# Design review: a minibinder for a Thioalkalivibrio helix-turn-helix regulator

The target was a helix-turn-helix transcriptional regulator from Thioalkalivibrio.

Target sequence: MPDNVQDPVYLSERDIARRYGVHPKTPWYWLKSSDFPEPVRLGPRCTRWRLEDLQAWEARRAGGTE

Starting binder sequence: SPSPESIEIAKKIAEKLREIIEMIEAGKSVEEYEDLMDELYDIVYKLEDPPEFDEYFDYLEDLGYLLPKGAPPEELKEVLKEYLEEVEEDLQ

This is the structural model for those sequences.
């Protein structure tokens, strides 16, 4: 695995907004309208996206349209 | 300590939370309060992003997970009431 501690395994919506250059609302829209990965509820007030799932989704989208 | 601007935003968050809780208690459907959830979201994102408001964003993420999954109204209400308690404590 990379030694970059700035790539969390679990991303908040603010982390996703920074990753893709989009509004923080956008991941919730993508959940409704595409195959964007569902987040995991790790506990109360801790709902996050797995980095591995985001990377798989990015790979599926490479070279295509959303 | 929050700025006067952040206090004003927190008051609006509390008002919106109460409004959504009341609609759920009245038996309104998700379609009837979904716009209020979007408004809540927009209000919270007017806060600057200092550590003292991190929990406000965590609550939004919880609601964003639960709402599309069709969580029972009682579960949504529980999260909203905990959120409201947090905000009201900050306003004291």
């Amino acid at each position: 695995m990379p030694d970059n501690v700035q790539d969390p395994v679990y991303l908040s919506e603010r982390d996703i907004a920074r990753r893709y250059g989009v509004h923080p609302k956008t991941p919730w829209y993508w959940l409704k309208s595409s195959d964007f990965p569902e987040p995991v509820r790790l506990g109360p007030r801790c709902t996050r996206w797995r980095l591995e799932d985001l990377q798989a989704w990015e790979a599926r989208r490479a070279g295509g349209t959303e | 300590s929050p700025s006067p601007e952040s206090i004003e935003i927190a008051k609006k968050i509390a008002e919106k939370l109460r409004e959504i809780i009341e609609m759920i208690e009245a038996g309104k459907s998700v379609e009837e309060y979904e716009d209020l959830m979007d408004e809540l979201y927009d209000i919270v994102y007017k806060l600057e992003d200092p550590p003292e408001f991190d929990e406000y964003f965590d609550y939004l993420e919880d609601l964003g997970y639960l709402l599309p999954k069709g969580a029972p109204p009682e579960e949504l209400k529980e999260v909203l009431k905990e959120y409201l308690e947090e905000v009201e404590e900050d306003l004291q």

All structures and outcomes below are computed predictions, and none has been measured in an experiment.

## Round 1: Y45F and D62N

As a result of Y45F in binder helix 2 and D62N in helix 3, predicted affinity was lost. The changes removed a hydroxyl and a negative charge, respectively. Neither this variant nor the starting design could be placed reliably on the target, so no contacts explained the loss. The starting design remained the running best.

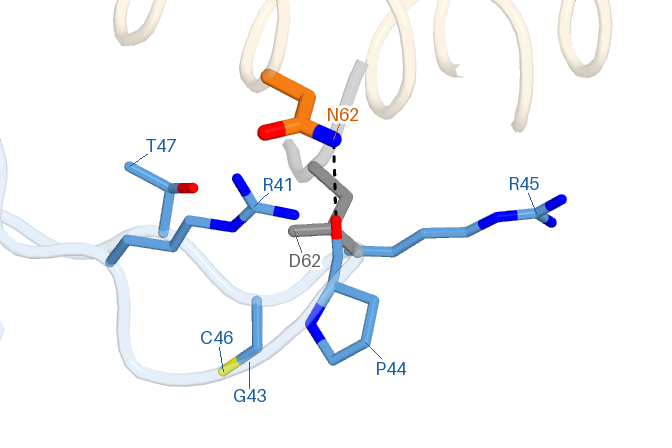
D62N with target R41, R45 and T47, showing the old side chain in gray, the new one in orange and target residues in blue. Throughout, dashed lines are the polar contacts of just the one model drawn; a bond that most other predictions lack is treated as absent in the text.

## Round 2: L60V

The modelled interface after L60V was about as stable as before. This helix 3 side chain became shorter and branched closer to the backbone, but the binder's placement stayed uncertain. The change was not kept.

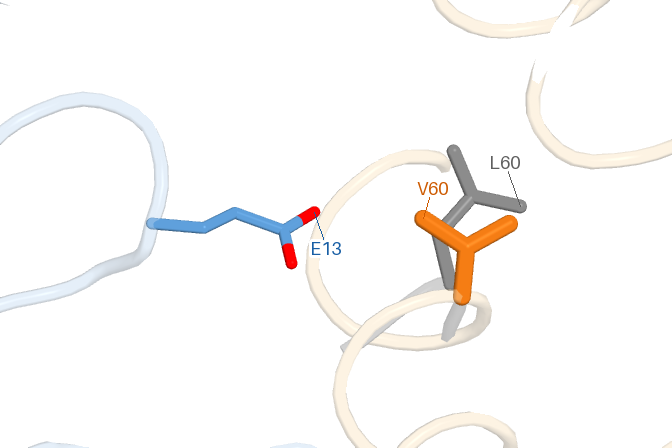
L60V beside target E13.

## Round 3: P68V

Once P68V was made, the binder was predicted to grip the target more tightly than the running best did. It now took a well-defined position, with V68 in helix 3 resting against target W28 and L31. Valine restores the backbone NH that proline lacks and offers a branched nonpolar surface, so it may have helped both the helix and its fit to this hydrophobic patch. The change was carried forward.

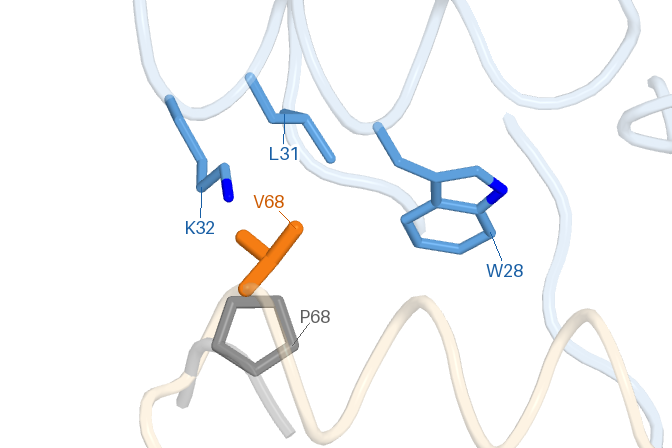
P68V with target W28, L31 and K32.

## Round 4: G64A

Incorporating G64A boosted predicted affinity. Binder G64, a helical turn before V68, had only grazed target W28, whereas alanine set its methyl group against that residue. Binder V68 also gained contact with target K32. Alanine probably filled a small gap while steadying helix 3, and it joined the running best.

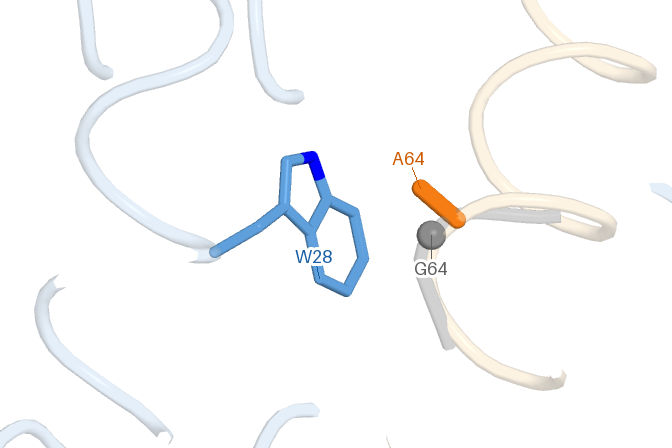
G64A beside target W28.

## Round 5: Y45D

As a result of Y45D, a great deal of predicted affinity was lost. From helix 2, binder Y45 had hydrogen-bonded to target E13 and lain against target R14 and P24. Aspartate reached only P24. The salt bridge from binder D38 to target K25 also disappeared, although binder E34 paired with target K32. The likely costs were the missing ring and the loss of a hydrogen-bond donor for the target's glutamate. Y45 stayed.

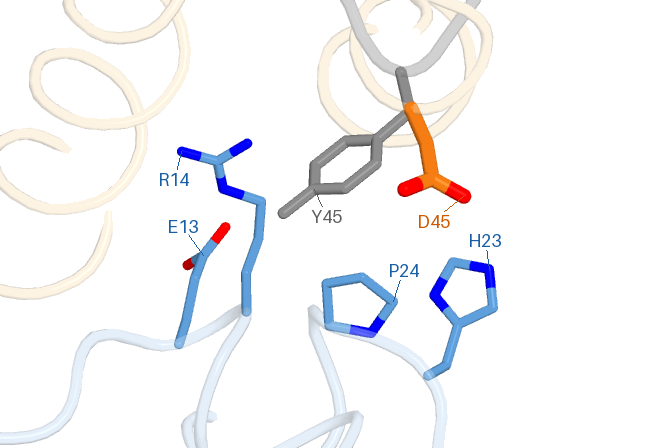
Y45D with target E13, R14, H23 and P24.

## Round 6: D42L and D58E

The modelled interface after D42L and D58E was less stable. In helix 2, leucine gave up the faint contact D42 had made with target K25. In helix 3, E58 still lay against target R45 but lacked the salt bridge D58 had formed with target R48. Binder E61 also left target S12, while binder E34 gained a bridge to target K32. The longer acid may have fitted poorly, but its effect was not isolated. Both changes were dropped.

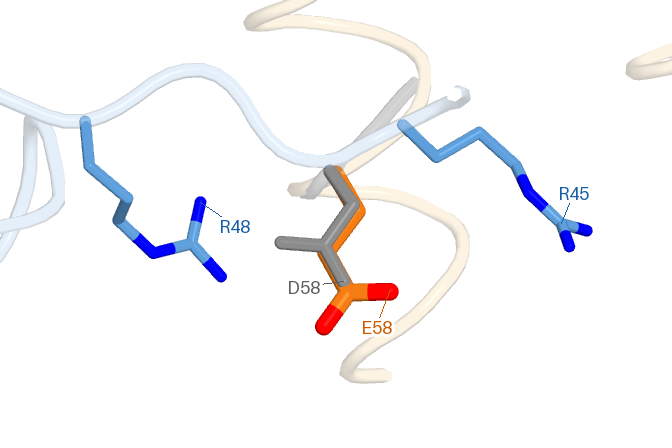
D58E with target R45 and R48.

## Round 7: E61K

Once E61K was made, the binder was predicted to grip far more loosely than the running best did. E61, in helix 3, had touched target S12, E13 and W28, hydrogen-bonded to the E13 backbone and formed a salt bridge with target R48, despite sitting near E13's negative charge. With lysine, the binder could no longer be placed reliably. A long, positive side chain near the target's arginines may have been the problem. The change was rejected.

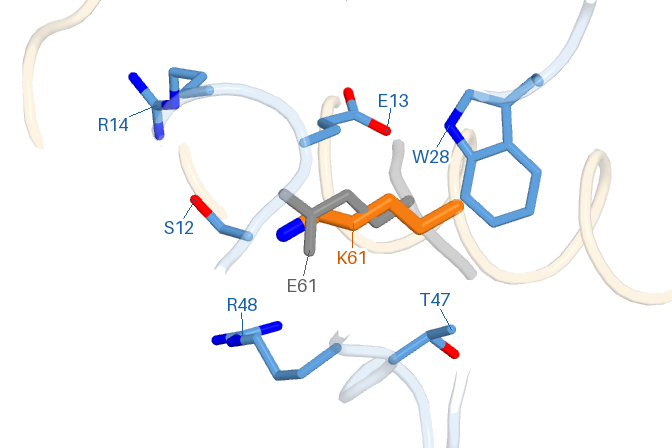
E61K among target S12, E13, R14, W28 and R48.

## Round 8: D62E

Incorporating D62E left predicted affinity essentially unaltered. Either acid at this helix 3 position formed a salt bridge with target R41, leaned on target R45 and hydrogen-bonded to its backbone. The site appeared to tolerate the extra methylene without benefiting from it, and the running best retained D62.

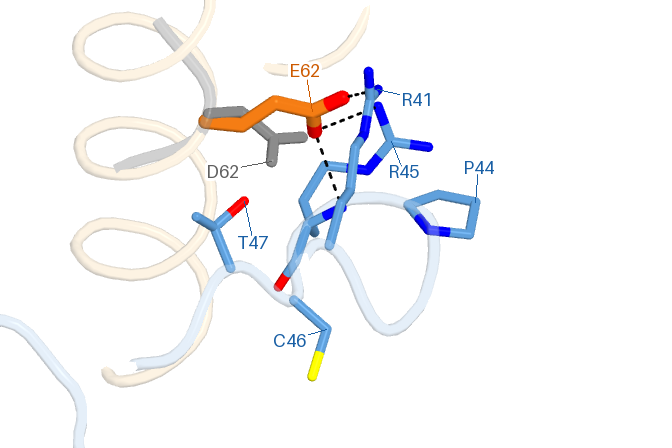
D62E with target R41, R45 and T47.

## Round 9: F57W and Y59F

As a result of F57W and Y59F, both in helix 3, predicted affinity fell. The larger W57 kept phenylalanine's contact with target R14 and added target P24, while F59 lost tyrosine's contact with target R45. Elsewhere, binder Y45 traded target R14 for H23, and target K32 left binder V68 and paired with binder E34. Crowding by tryptophan or loss of the hydroxyl could have been responsible. Neither change was kept.

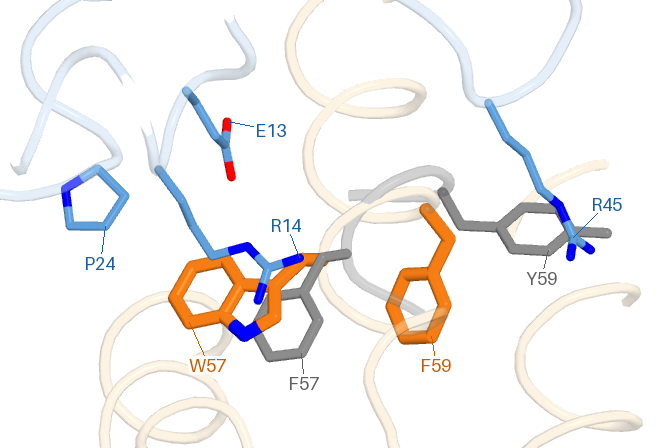
F57W and Y59F with target E13, R14, P24 and R45.

## Round 10: V68I and K69G

After V68I and K69G in helix 3, the interface was predicted to be less stable. Isoleucine touched target W28, L31 and K32 just as valine had, but glycine lost the salt bridge from K69 to target E38. That loss and glycine's tendency to loosen helices offered one explanation, although isoleucine's added bulk could not be excluded. The running best stood.

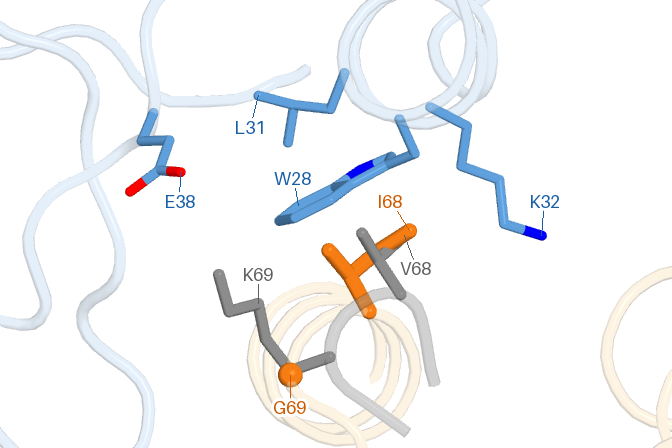
V68I and K69G with target W28, L31, K32 and E38.

## Round 11: Y41H

Once Y41H was made, the binder was expected to grip more tightly than the running best did. Y41, in helix 2, had hydrogen-bonded to target E13 and W28 and pressed against E13 and K25. Histidine kept the E13 hydrogen bond and the K25 contact, released W28 and reached target P24. Binder Y65 also gained contact with target L31 and a hydrogen bond to target E38. The smaller ring may have let the helices settle more favorably. H41 was carried forward.

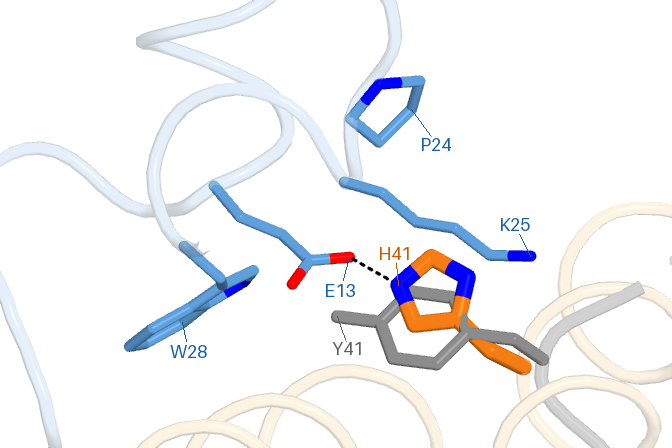
Y41H with target E13, P24, K25 and W28.

## Round 12: V30P

Incorporating V30P made no clear difference to predicted affinity. Neither residue at this helix 2 position made lasting contact with the target. Proline often disturbs helices, but it seemed to be tolerated here. The running best kept valine.

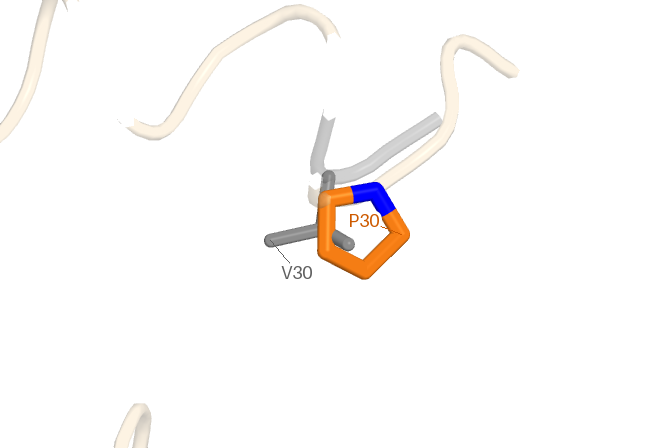
V30P, with no target residue near enough to be drawn.

## Round 13: Y45F

As a result of Y45F on its own, predicted affinity was lost. Phenylalanine preserved the ring's contacts with target E13, R14 and P24 but could not hydrogen-bond to E13. Because only the hydroxyl was removed, the comparison suggested that this bond mattered in itself, consistent with the larger loss when Y45D removed the ring too. Tyrosine was retained.

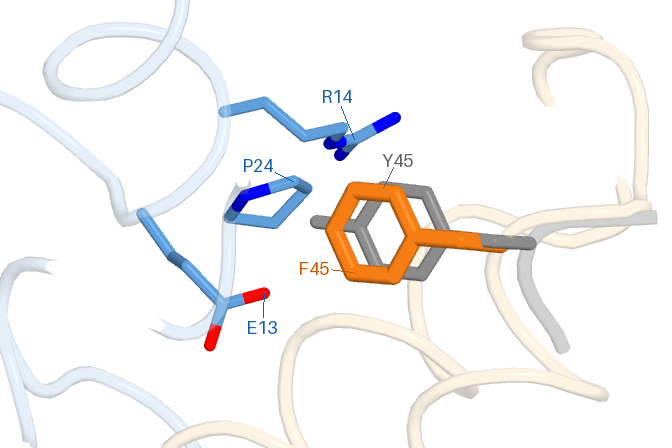
Y45F with target E13, R14 and P24.

## Round 14: D38Y and D62W

The computed interface after D38Y and D62W was less stable. In helix 2, Y38 merely lay against target K25, where aspartate had formed a salt bridge. In helix 3, W62 touched target R41 and R45 but gave up the R41 salt bridge and the hydrogen bonds to target T47 and the R45 backbone. Binder Y65 also lost target L31 and E38. Aromatic bulk seemed a poor substitute for charge pairing at one or both sites, and the changes were discarded.

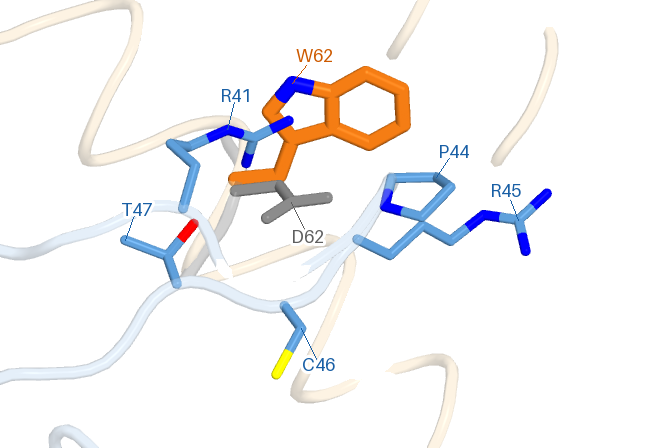
D62W with target R41, R45 and T47.

## Round 15: Y59M and A64D

Once Y59M and A64D were made, the binder's predicted grip was looser than that of the running best. Methionine lost the hydrogen bond and packing between Y59 and target R45. D64 still touched target W28 and paired with target K25, but it brought a negative charge close to target E13.

Binder Y83 and E86 picked up target R45, while binder D62 lost its hydrogen bonds to target T47 and the R45 backbone, and binder Y65 left target L31. Either change might have shifted helix 3, and neither was kept.

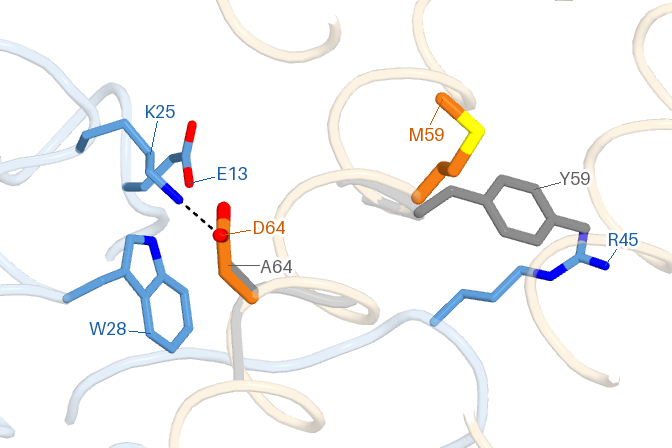
A64D and Y59M with target E13, K25, W28 and R45.

## Round 16: E61S and L76I

Incorporating E61S and L76I boosted predicted affinity. Serine hydrogen-bonded to target E13 and stayed against target W28, without holding a like charge beside E13. The position lost target S12 and the salt bridge to target R48. Binder D62 also stopped leaning on target R45, and binder K69 lost its bridge to target E38.

A small neutral residue may have relieved repulsion without introducing the length and positive charge of lysine. However, L76I in helix 4 could have contributed through the fold, even though neither residue there steadily touched the target. Both changes entered the running best.

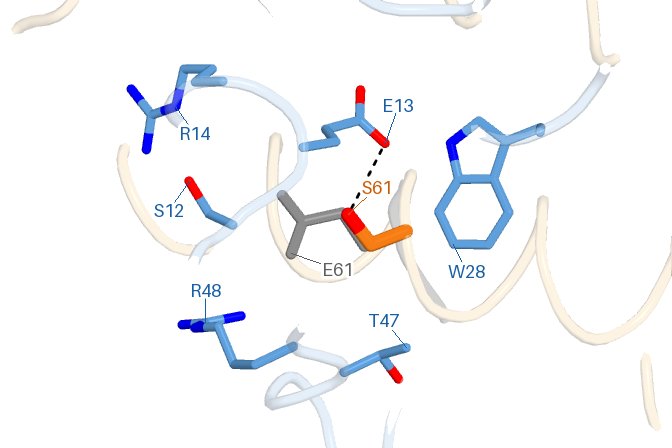
E61S among target S12, E13, W28 and R48.

## Round 17: D38S

As a result of D38S, predicted affinity was neither clearly gained nor lost. Binder D38 had held target K25 through a salt bridge, a backbone hydrogen bond and close packing, whereas serine made only a hydrogen bond to it. A small polar group apparently sufficed, but the running best kept aspartate.

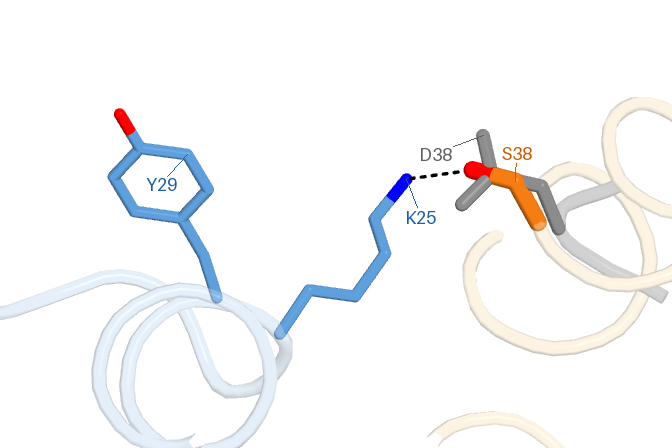
D38S with target K25 and Y29.

## The design with Y41H, E61S, G64A, P68V and L76I

The overall best came from round 16. It was predicted to bind far better than the starting design, through a confidently modelled interface.

Final binder sequence: SPSPESIEIAKKIAEKLREIIEMIEAGKSVEEYEDLMDELHDIVYKLEDPPEFDEYFDYLSDLAYLLVKGAPPEEIKEVLKEYLEEVEEDLQ

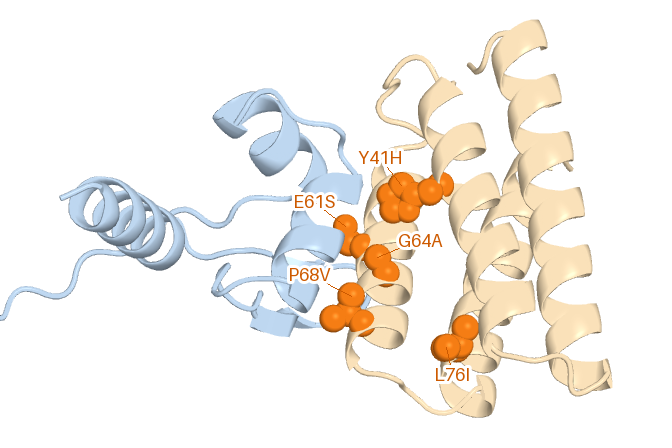
The final complex, with the target in pale blue, the binder in pale orange and the side chains that differ from the start as orange spheres.

## What the predictions favored

Binder helices 2 and 3 carried most of the interface. Around target W28 and L31, the predictions favored compact nonpolar residues, A64 and V68, alongside binder Y65. Around target E13, they favored hydrogen-bond donors: histidine over tyrosine at binder position 41, tyrosine with its hydroxyl at 45, and probably serine at 61, which was tested only with L76I.

Acids met the target's basic residues: binder D38 and D42 paired with target K25, binder D54 with target R14, binder D58 with target R48, binder D62 with target R41, and binder E55 and E82 with target R45. Position 62 accepted either acid, and position 38 tolerated serine. Binder F57 and Y59 added aromatic contacts with target R14 and R45, respectively.

The predictions argued most strongly against lysine at binder position 61 and aspartate at 45, and plainly against phenylalanine at 45. With less certainty, because those changes came in pairs, they also favored avoiding a neutral residue at 62, a longer acid at 58, the loss of tyrosine at 59, an acid at 64 and glycine at 69.